Substitutions in a minibinder against an archaeal FeoA-like protein

The target is an archaeal ferrous iron transporter FeoA-like domain-containing protein, possibly a single domain of it.

Target sequence: MRAMEKKLSEMNFDEEGTVKQIEEEFRKQIAGMGIRVGKKVRMATKQPIKGPVVVEVDKAVTSLGLGVAEKIVVEVG

Starting binder sequence: SDAKVNNAENALQAAHDDFKAVIASGSQEAANLLEKQFGKVLRIVDRMVREGDFTDRQRRRLKRIYDRYKRRFKRLAAELKRKQRAANQ

Predicted complex (target, then binder):
Amino acid sequence: MRAMEKKLSEMNFDEEGTVKQIEEEFRKQIAGMGIRVGKKVRMATKQPIKGPVVVEVDKAVTSLGLGVAEKIVVEVG
Amino acid sequence: SDAKVNNAENALQAAHDDFKAVIASGSQEAANLLEKQFGKVLRIVDRMVREGDFTDRQRRRLKRIYDRYKRRFKRLAAELKRKQRAANQ
Repeated sequence: MRAMEKKLSEMNFDEEGTVKQIEEEFRKQIAGMGIRVGKKVRMATKQPIKGPVVVEVDKAVTSLGLGVAEKIVVEVG
Repeated sequence: SDAKVNNAENALQAAHDDFKAVIASGSQEAANLLEKQFGKVLRIVDRMVREGDFTDRQRRRLKRIYDRYKRRFKRLAAELKRKQRAANQ
């Protein structure tokens, strides 16, 4: 098994990852959603139609636009 | 903690809107997947209502939000079932 990095926007439904990087410009906005480097996140929705994704973090849910989700690097596996 | 309630409401709205859109124009397989995903978001929010670290006011607000989206989910799930039966005739 090898750990790999991907954008949060690329996670599959029910996949879990650990946040490794957040683009600096977006860190404050993303922190307001409860997401910071080191947090575990799980993809709760992954829809075939363009729209926000829903993730579970710290036993709560938040939504992210795809543009925001592309700014978050997670380590999976 | 008001942020956690607001975030949960936004997450439920997103899951709802996606499920509704895919019933209207998506494949049966996509609609079944989104039904499962919305159901999971509802279960997470239900757990937040029961176990989350909220004031009584926040918990009551979150419970009202949960109940509203649970009703919406049930209506959409029934609509999907009717659409699927019609397509099979």

All structures and binding outcomes here are computed predictions, not laboratory measurements.

What does N10Q do, given that binder Asn10 in helix 1 only grazes target Ser63? It is predicted to be harmless but brings no gain, so the starting design stays. The longer amide merely brushes the same serine.

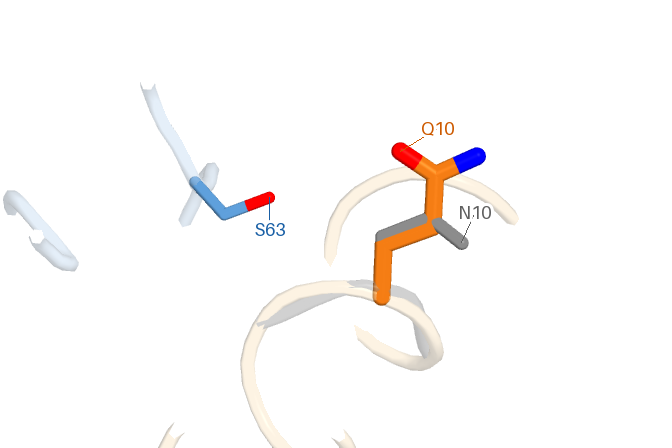
N10Q beside target Ser63, with the old side chain gray, the new one orange and target residues blue. Throughout, dashed lines are the polar contacts of just the one model drawn; some don't hold up in repeat predictions, and the text doesn't count them.

Binder Ala14 rests against target Pro52, so what follows from A14L? Predicted affinity decreases, and the mutant is dropped. Leucine reaches target Val53 and Val54 as well as Pro52, so the contacts alone do not explain the loss, though it may be too bulky here.

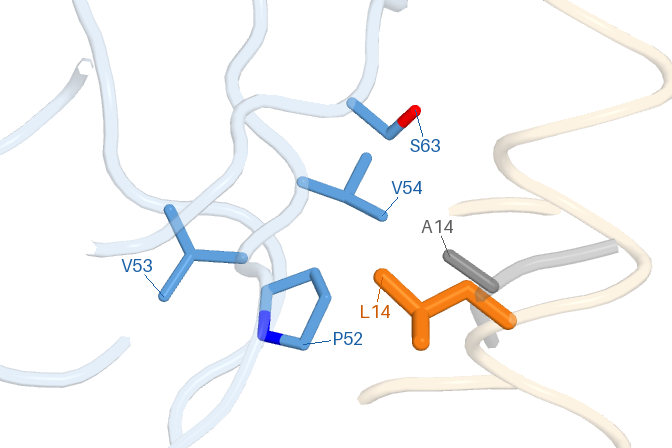
A14L with target Pro52, Val53, Val54 and Ser63.

How do D18E and Q37I fare, when binder Asp18 hydrogen-bonds to target Gln47, and binder Gln37 in helix 2 touches target Phe13, Thr45 and Lys46, bonding to the Lys46 backbone? The modelled interaction gets much weaker. Glu18 makes only glancing contacts, while Ile37 keeps Phe13 and Thr45. Losing both hydrogen bonds probably matters, but the blame cannot be divided. Neither substitution is kept.

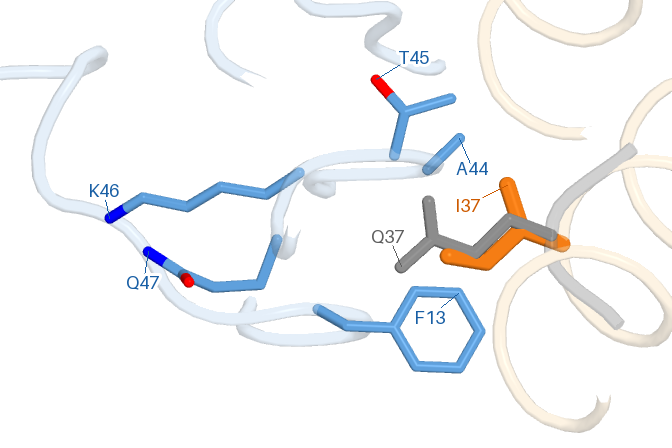
Q37I with target Phe13 and Ala44 through Gln47.

What about K4E with V22A, where binder Lys4 has no lasting target contact and Val22 leans on target Ile49? The pair is predicted to be harmful and is discarded. Neither new residue engages the target, and binder Gln37 stops packing against Lys46. The lost hydrophobic contact is a plausible cause, although the charge reversal could contribute.

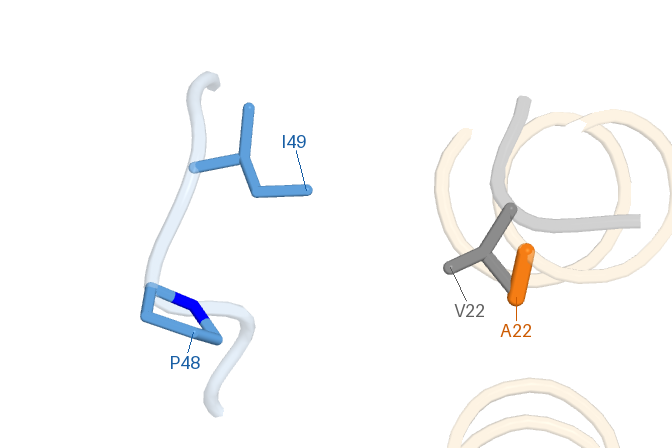
V22A with target Pro48 and Ile49.

Binder Leu33 skims target Phe13 and Lys46, and binder Ile44 lies against target Glu56 and Val61. What comes of L33Q with I44N? Predicted affinity falls, so both are left behind. Gln33 has no stable partner, Asn44 retains only Val61, and several contacts elsewhere disappear. Polar amides probably cover these surfaces less well than hydrocarbon side chains.

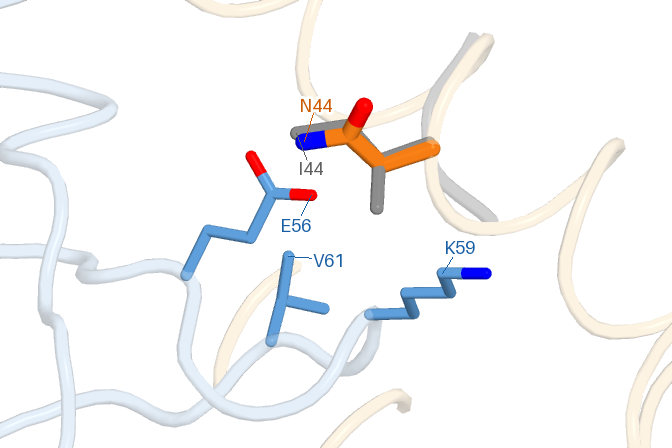
I44N with target Glu56, Lys59 and Val61.

What is the effect of A11Y, at a binder alanine nestled among target Val54, Val61 and Thr62? It is predicted to be very harmful and is rejected. The mutant cannot be placed reliably on the target, so its contacts are unknown. An aromatic ring likely finds no room where a methyl group fits.

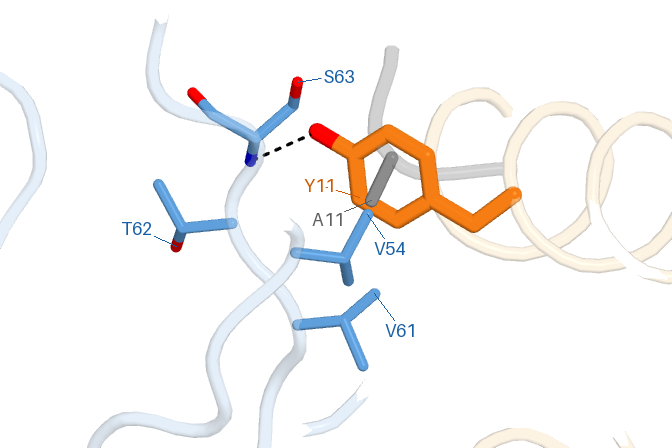
A11Y with target Val54, Val61, Thr62 and Ser63.

Binder Gly39 has no regular target partner, while Lys40 touches target Phe13, forms a salt bridge with Asp14 and sits near the like-charged Arg42. What do G39A and K40Y do? Predicted affinity is about unchanged, and the starting design remains the best design so far. Ala39 stays out of contact, while Tyr40 meets target Ala44 and hydrogen-bonds to Glu56. Gains and losses, including some elsewhere, appear to cancel.

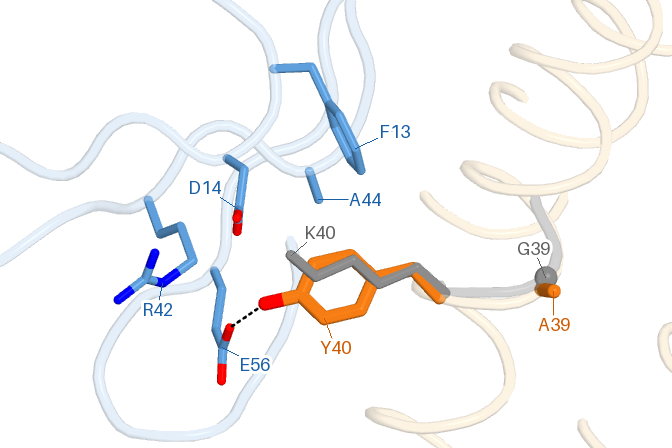
K40Y and G39A with target Phe13, Asp14, Arg42, Ala44 and Glu56.

What happens with Q37M and V41Q, given that binder Gln37 bonds to the target's Lys46 backbone and Val41 lightly contacts target Ala44, Thr45, Val54 and Val61? Predicted affinity decreases sharply, and the mutant is set aside. Its position on the target is uncertain. Methionine's side chain cannot replace the amide's hydrogen bond, and Gln41 may put a polar group among valines, so either could be responsible.

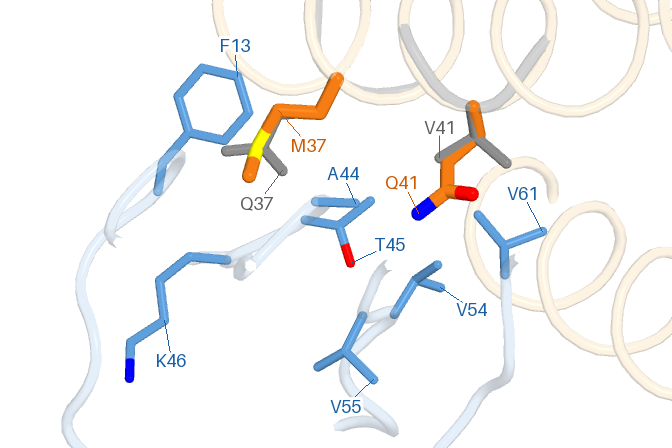
Q37M and V41Q laid onto the earlier design's pose, with target Phe13, Ala44, Thr45, Lys46, Val54, Val55 and Val61.

How does A3Q with A14V turn out, when binder Ala3 makes no consistent contact and Ala14 touches target Pro52? The modelled interaction gets stronger, making this the best design so far. Gln3 reaches target Gly32, Val14 covers Pro52 and Val54, and helix 2 gains contacts with target Ala60 and Val61. Compact valine may fit where leucine is too long, but Gln3 could share the credit.

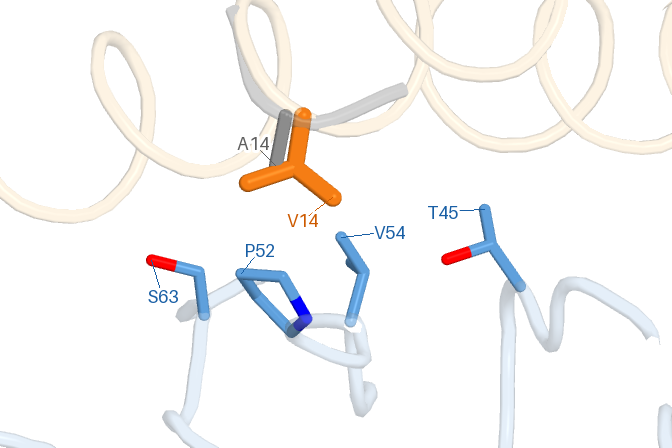
A14V with target Thr45, Pro52, Val54 and Ser63.

In this new design, binder Asp18 lies against target Gln47 without its earlier hydrogen bond. What does D18G bring? It is predicted to be helpful and is carried forward. Gly18 hardly touches Gln47, so no added contact explains the gain. Removing the side chain may relieve crowding or avoid the cost of stripping water from a carboxylate.

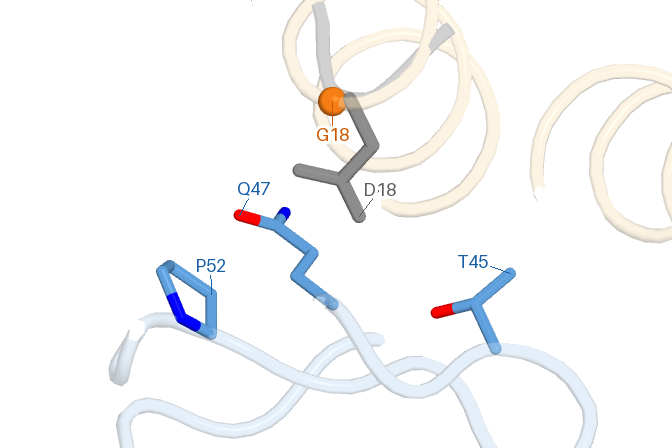
D18G with target Thr45, Gln47 and Pro52.

Binder Gln37 still contacts target Phe13 and Thr45 and bonds to the Lys46 backbone, so how does Q37Y compare? The modelled interaction weakens, and glutamine stays. Tyrosine touches all three residues but lacks the hydrogen bond. Because this substitution comes alone, it suggests that packing here does not make up for a bond to the backbone.

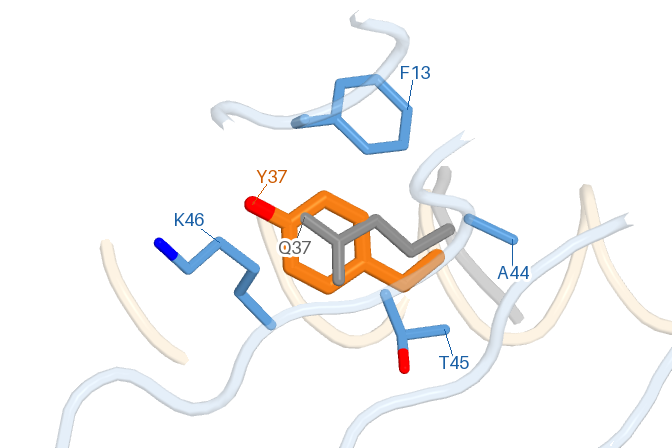
Q37Y with target Phe13, Ala44, Thr45 and Lys46.

What results from L34D with M48F, where binder Leu34 sits against target Pro48 and Met48 against target Ala60? Predicted affinity drops steeply, and neither is retained. Asp34 only grazes target Gln47, while Phe48 keeps Ala60. A charge replacing a hydrophobic contact may be costly, as may a rigid ring replacing flexible methionine.

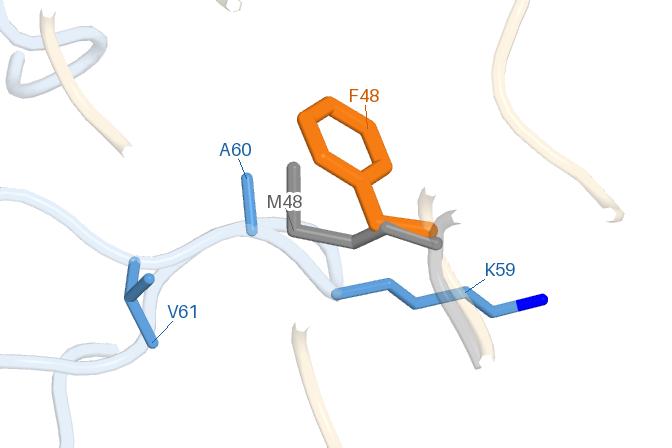
M48F with target Lys59, Ala60 and Val61.

And Q37N with I44W, which changes both the binder glutamine bonded to target Lys46 and the isoleucine resting on target Glu56 and Val61? This mutant is predicted to be very harmful and goes no further. No dependable bound arrangement emerges. Asparagine may be too short to reach the backbone, or tryptophan too large for its site.

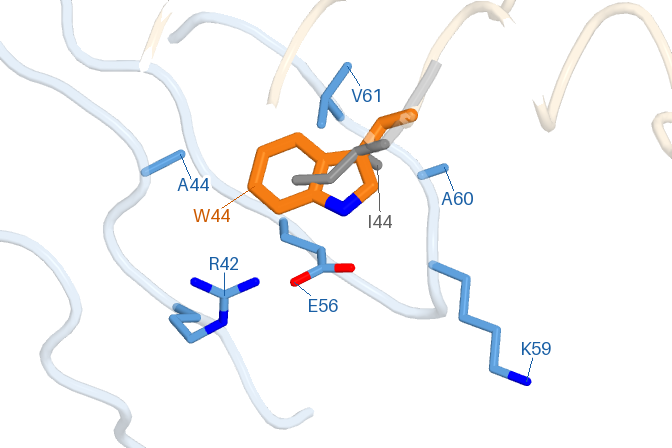
I44W with target Arg42, Ala44, Glu56, Lys59, Ala60 and Val61.

Binder Ala21 has no settled contact, while Gln37 holds target Phe13, Thr45 and the Lys46 backbone. What do A21L and Q37R do together? Predicted affinity increases, and both join the best design so far. Leu21 reaches target Pro48. Arg37 keeps Phe13 and Thr45, forms a salt bridge with target Asp14 and hydrogen-bonds to the Ala44 backbone, while binder Leu34 gains Phe13. Arginine plausibly preserves glutamine's role and adds a charge pair, though its share cannot be separated from that of Leu21.

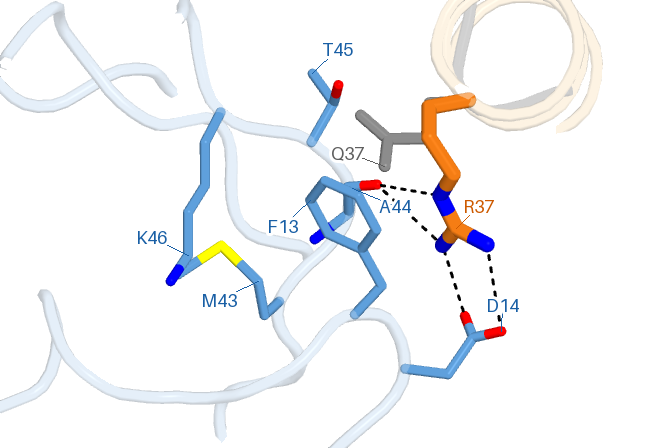
Q37R with target Phe13, Asp14 and Met43 through Lys46.

With binder Leu34 now on target Phe13 and Met48 still on target Ala60, what does L34T with M48F do? The modelled interaction becomes far weaker, and the pair is dropped. Thr34 just brushes target Pro48, and Phe48 keeps Ala60. Binder Leu33 loses Phe13, and Arg37 loses its backbone bond. Leu34 may support these neighbors, but both mutants that replace it also carry M48F, which could itself be the cause.

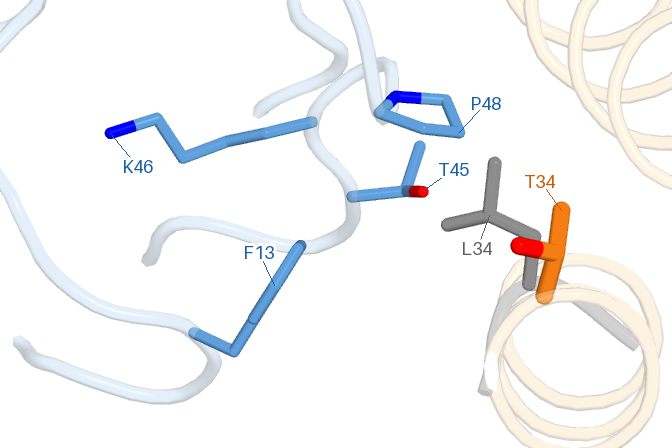
L34T with target Phe13, Thr45, Lys46 and Pro48.

Binder Asn7 bonds to the target's Gly32 backbone and touches Thr62, while Gly18 skims target Gln47 and Pro48. How does N7Q with G18E fare? A large decrease in predicted affinity rules it out. Gln7 contacts target Met33 and Thr62 without the hydrogen bond, and Glu18 presses on Gln47. Binder Val14 loses its backbone bond to Gln47 and Leu21 loses Pro48, although binder Arg47 gains a salt bridge with target Glu56. Either longer side chain may displace helix 1.

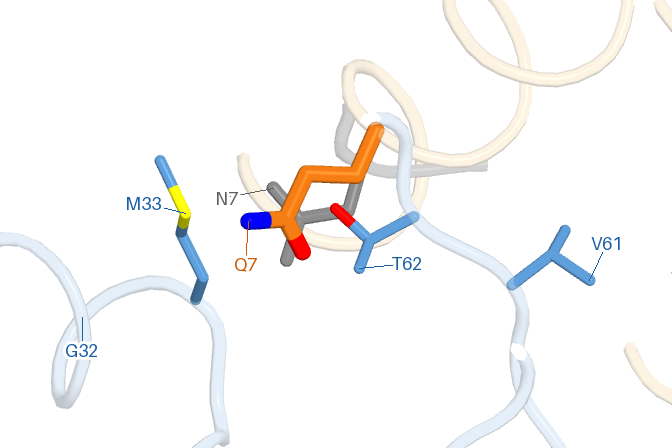
N7Q with target Gly32, Met33, Val61 and Thr62.

What of H16E with K40Y, when binder His16 has no persistent contact and Lys40 pairs with target Asp14? The combination is predicted to be harmless, with no clear gain, and is not adopted. Glu16 does not engage the target, and Tyr40 again meets target Ala44 and bonds to Glu56. That seems to offset the lost salt bridge and binder Val22's lost contact with target Pro48.

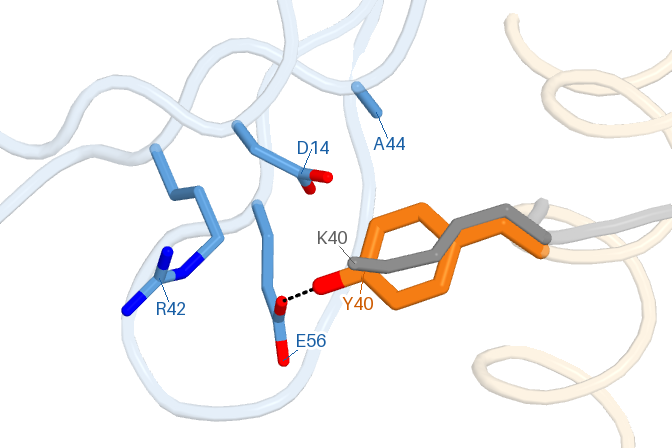
K40Y with target Asp14, Arg42, Ala44 and Glu56.

The best design overall carries A3Q, A14V, D18G, A21L and Q37R. Its predicted binding is far stronger than that of the starting design, and its interface is modelled with confidence.

Final binder sequence: SDQKVNNAENALQVAHDGFKLVIASGSQEAANLLEKRFGKVLRIVDRMVREGDFTDRQRRRLKRIYDRYKRRFKRLAAELKRKQRAANQ

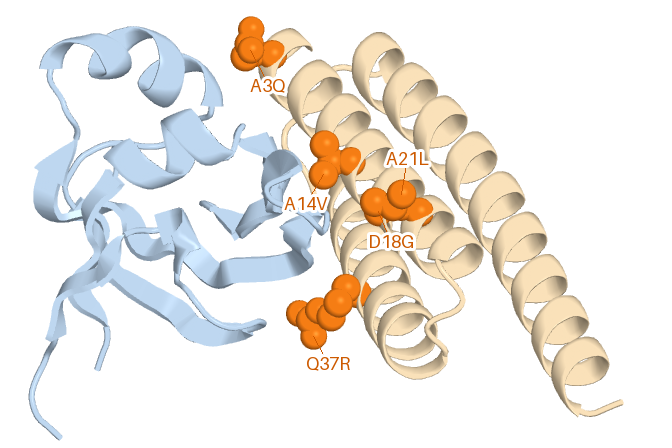
The final complex, with the target pale blue, the binder pale orange and side chains that differ from the start as orange spheres.

On binder helix 1, the predictions favor small residues in the middle of the interface: Ala11 against target Val54, Val61 and Thr62, Val14 against target Gln47, Pro52, Val54 and Ser63, and Gly18 beside target Gln47. At one end, the amides of Gln3 and Asn7 bond to the target's Gly32 backbone. At the other, hydrophobic Leu21 and Val22 cover target Pro48.

On helix 2, they favor a long hydrogen-bond donor at position 37 that reaches the target backbone, with arginine also pairing with target Asp14. Aliphatic side chains surround it: Leu33 and Leu34 on target Phe13, Ile44 on target Glu56 and Val61, and Met48 on target Ala60. Position 40 accepts lysine or tyrosine.

The predictions argue most directly against tyrosine at binder positions 11 and 37 and leucine at 14. With less certainty, since these substitutions come in pairs, they also disfavor glutamine at 7, glutamate at 18, alanine at 22, short or nonpolar residues at 37, polar residues at 33, 34, 41 or 44, and aromatic rings at 44 or 48.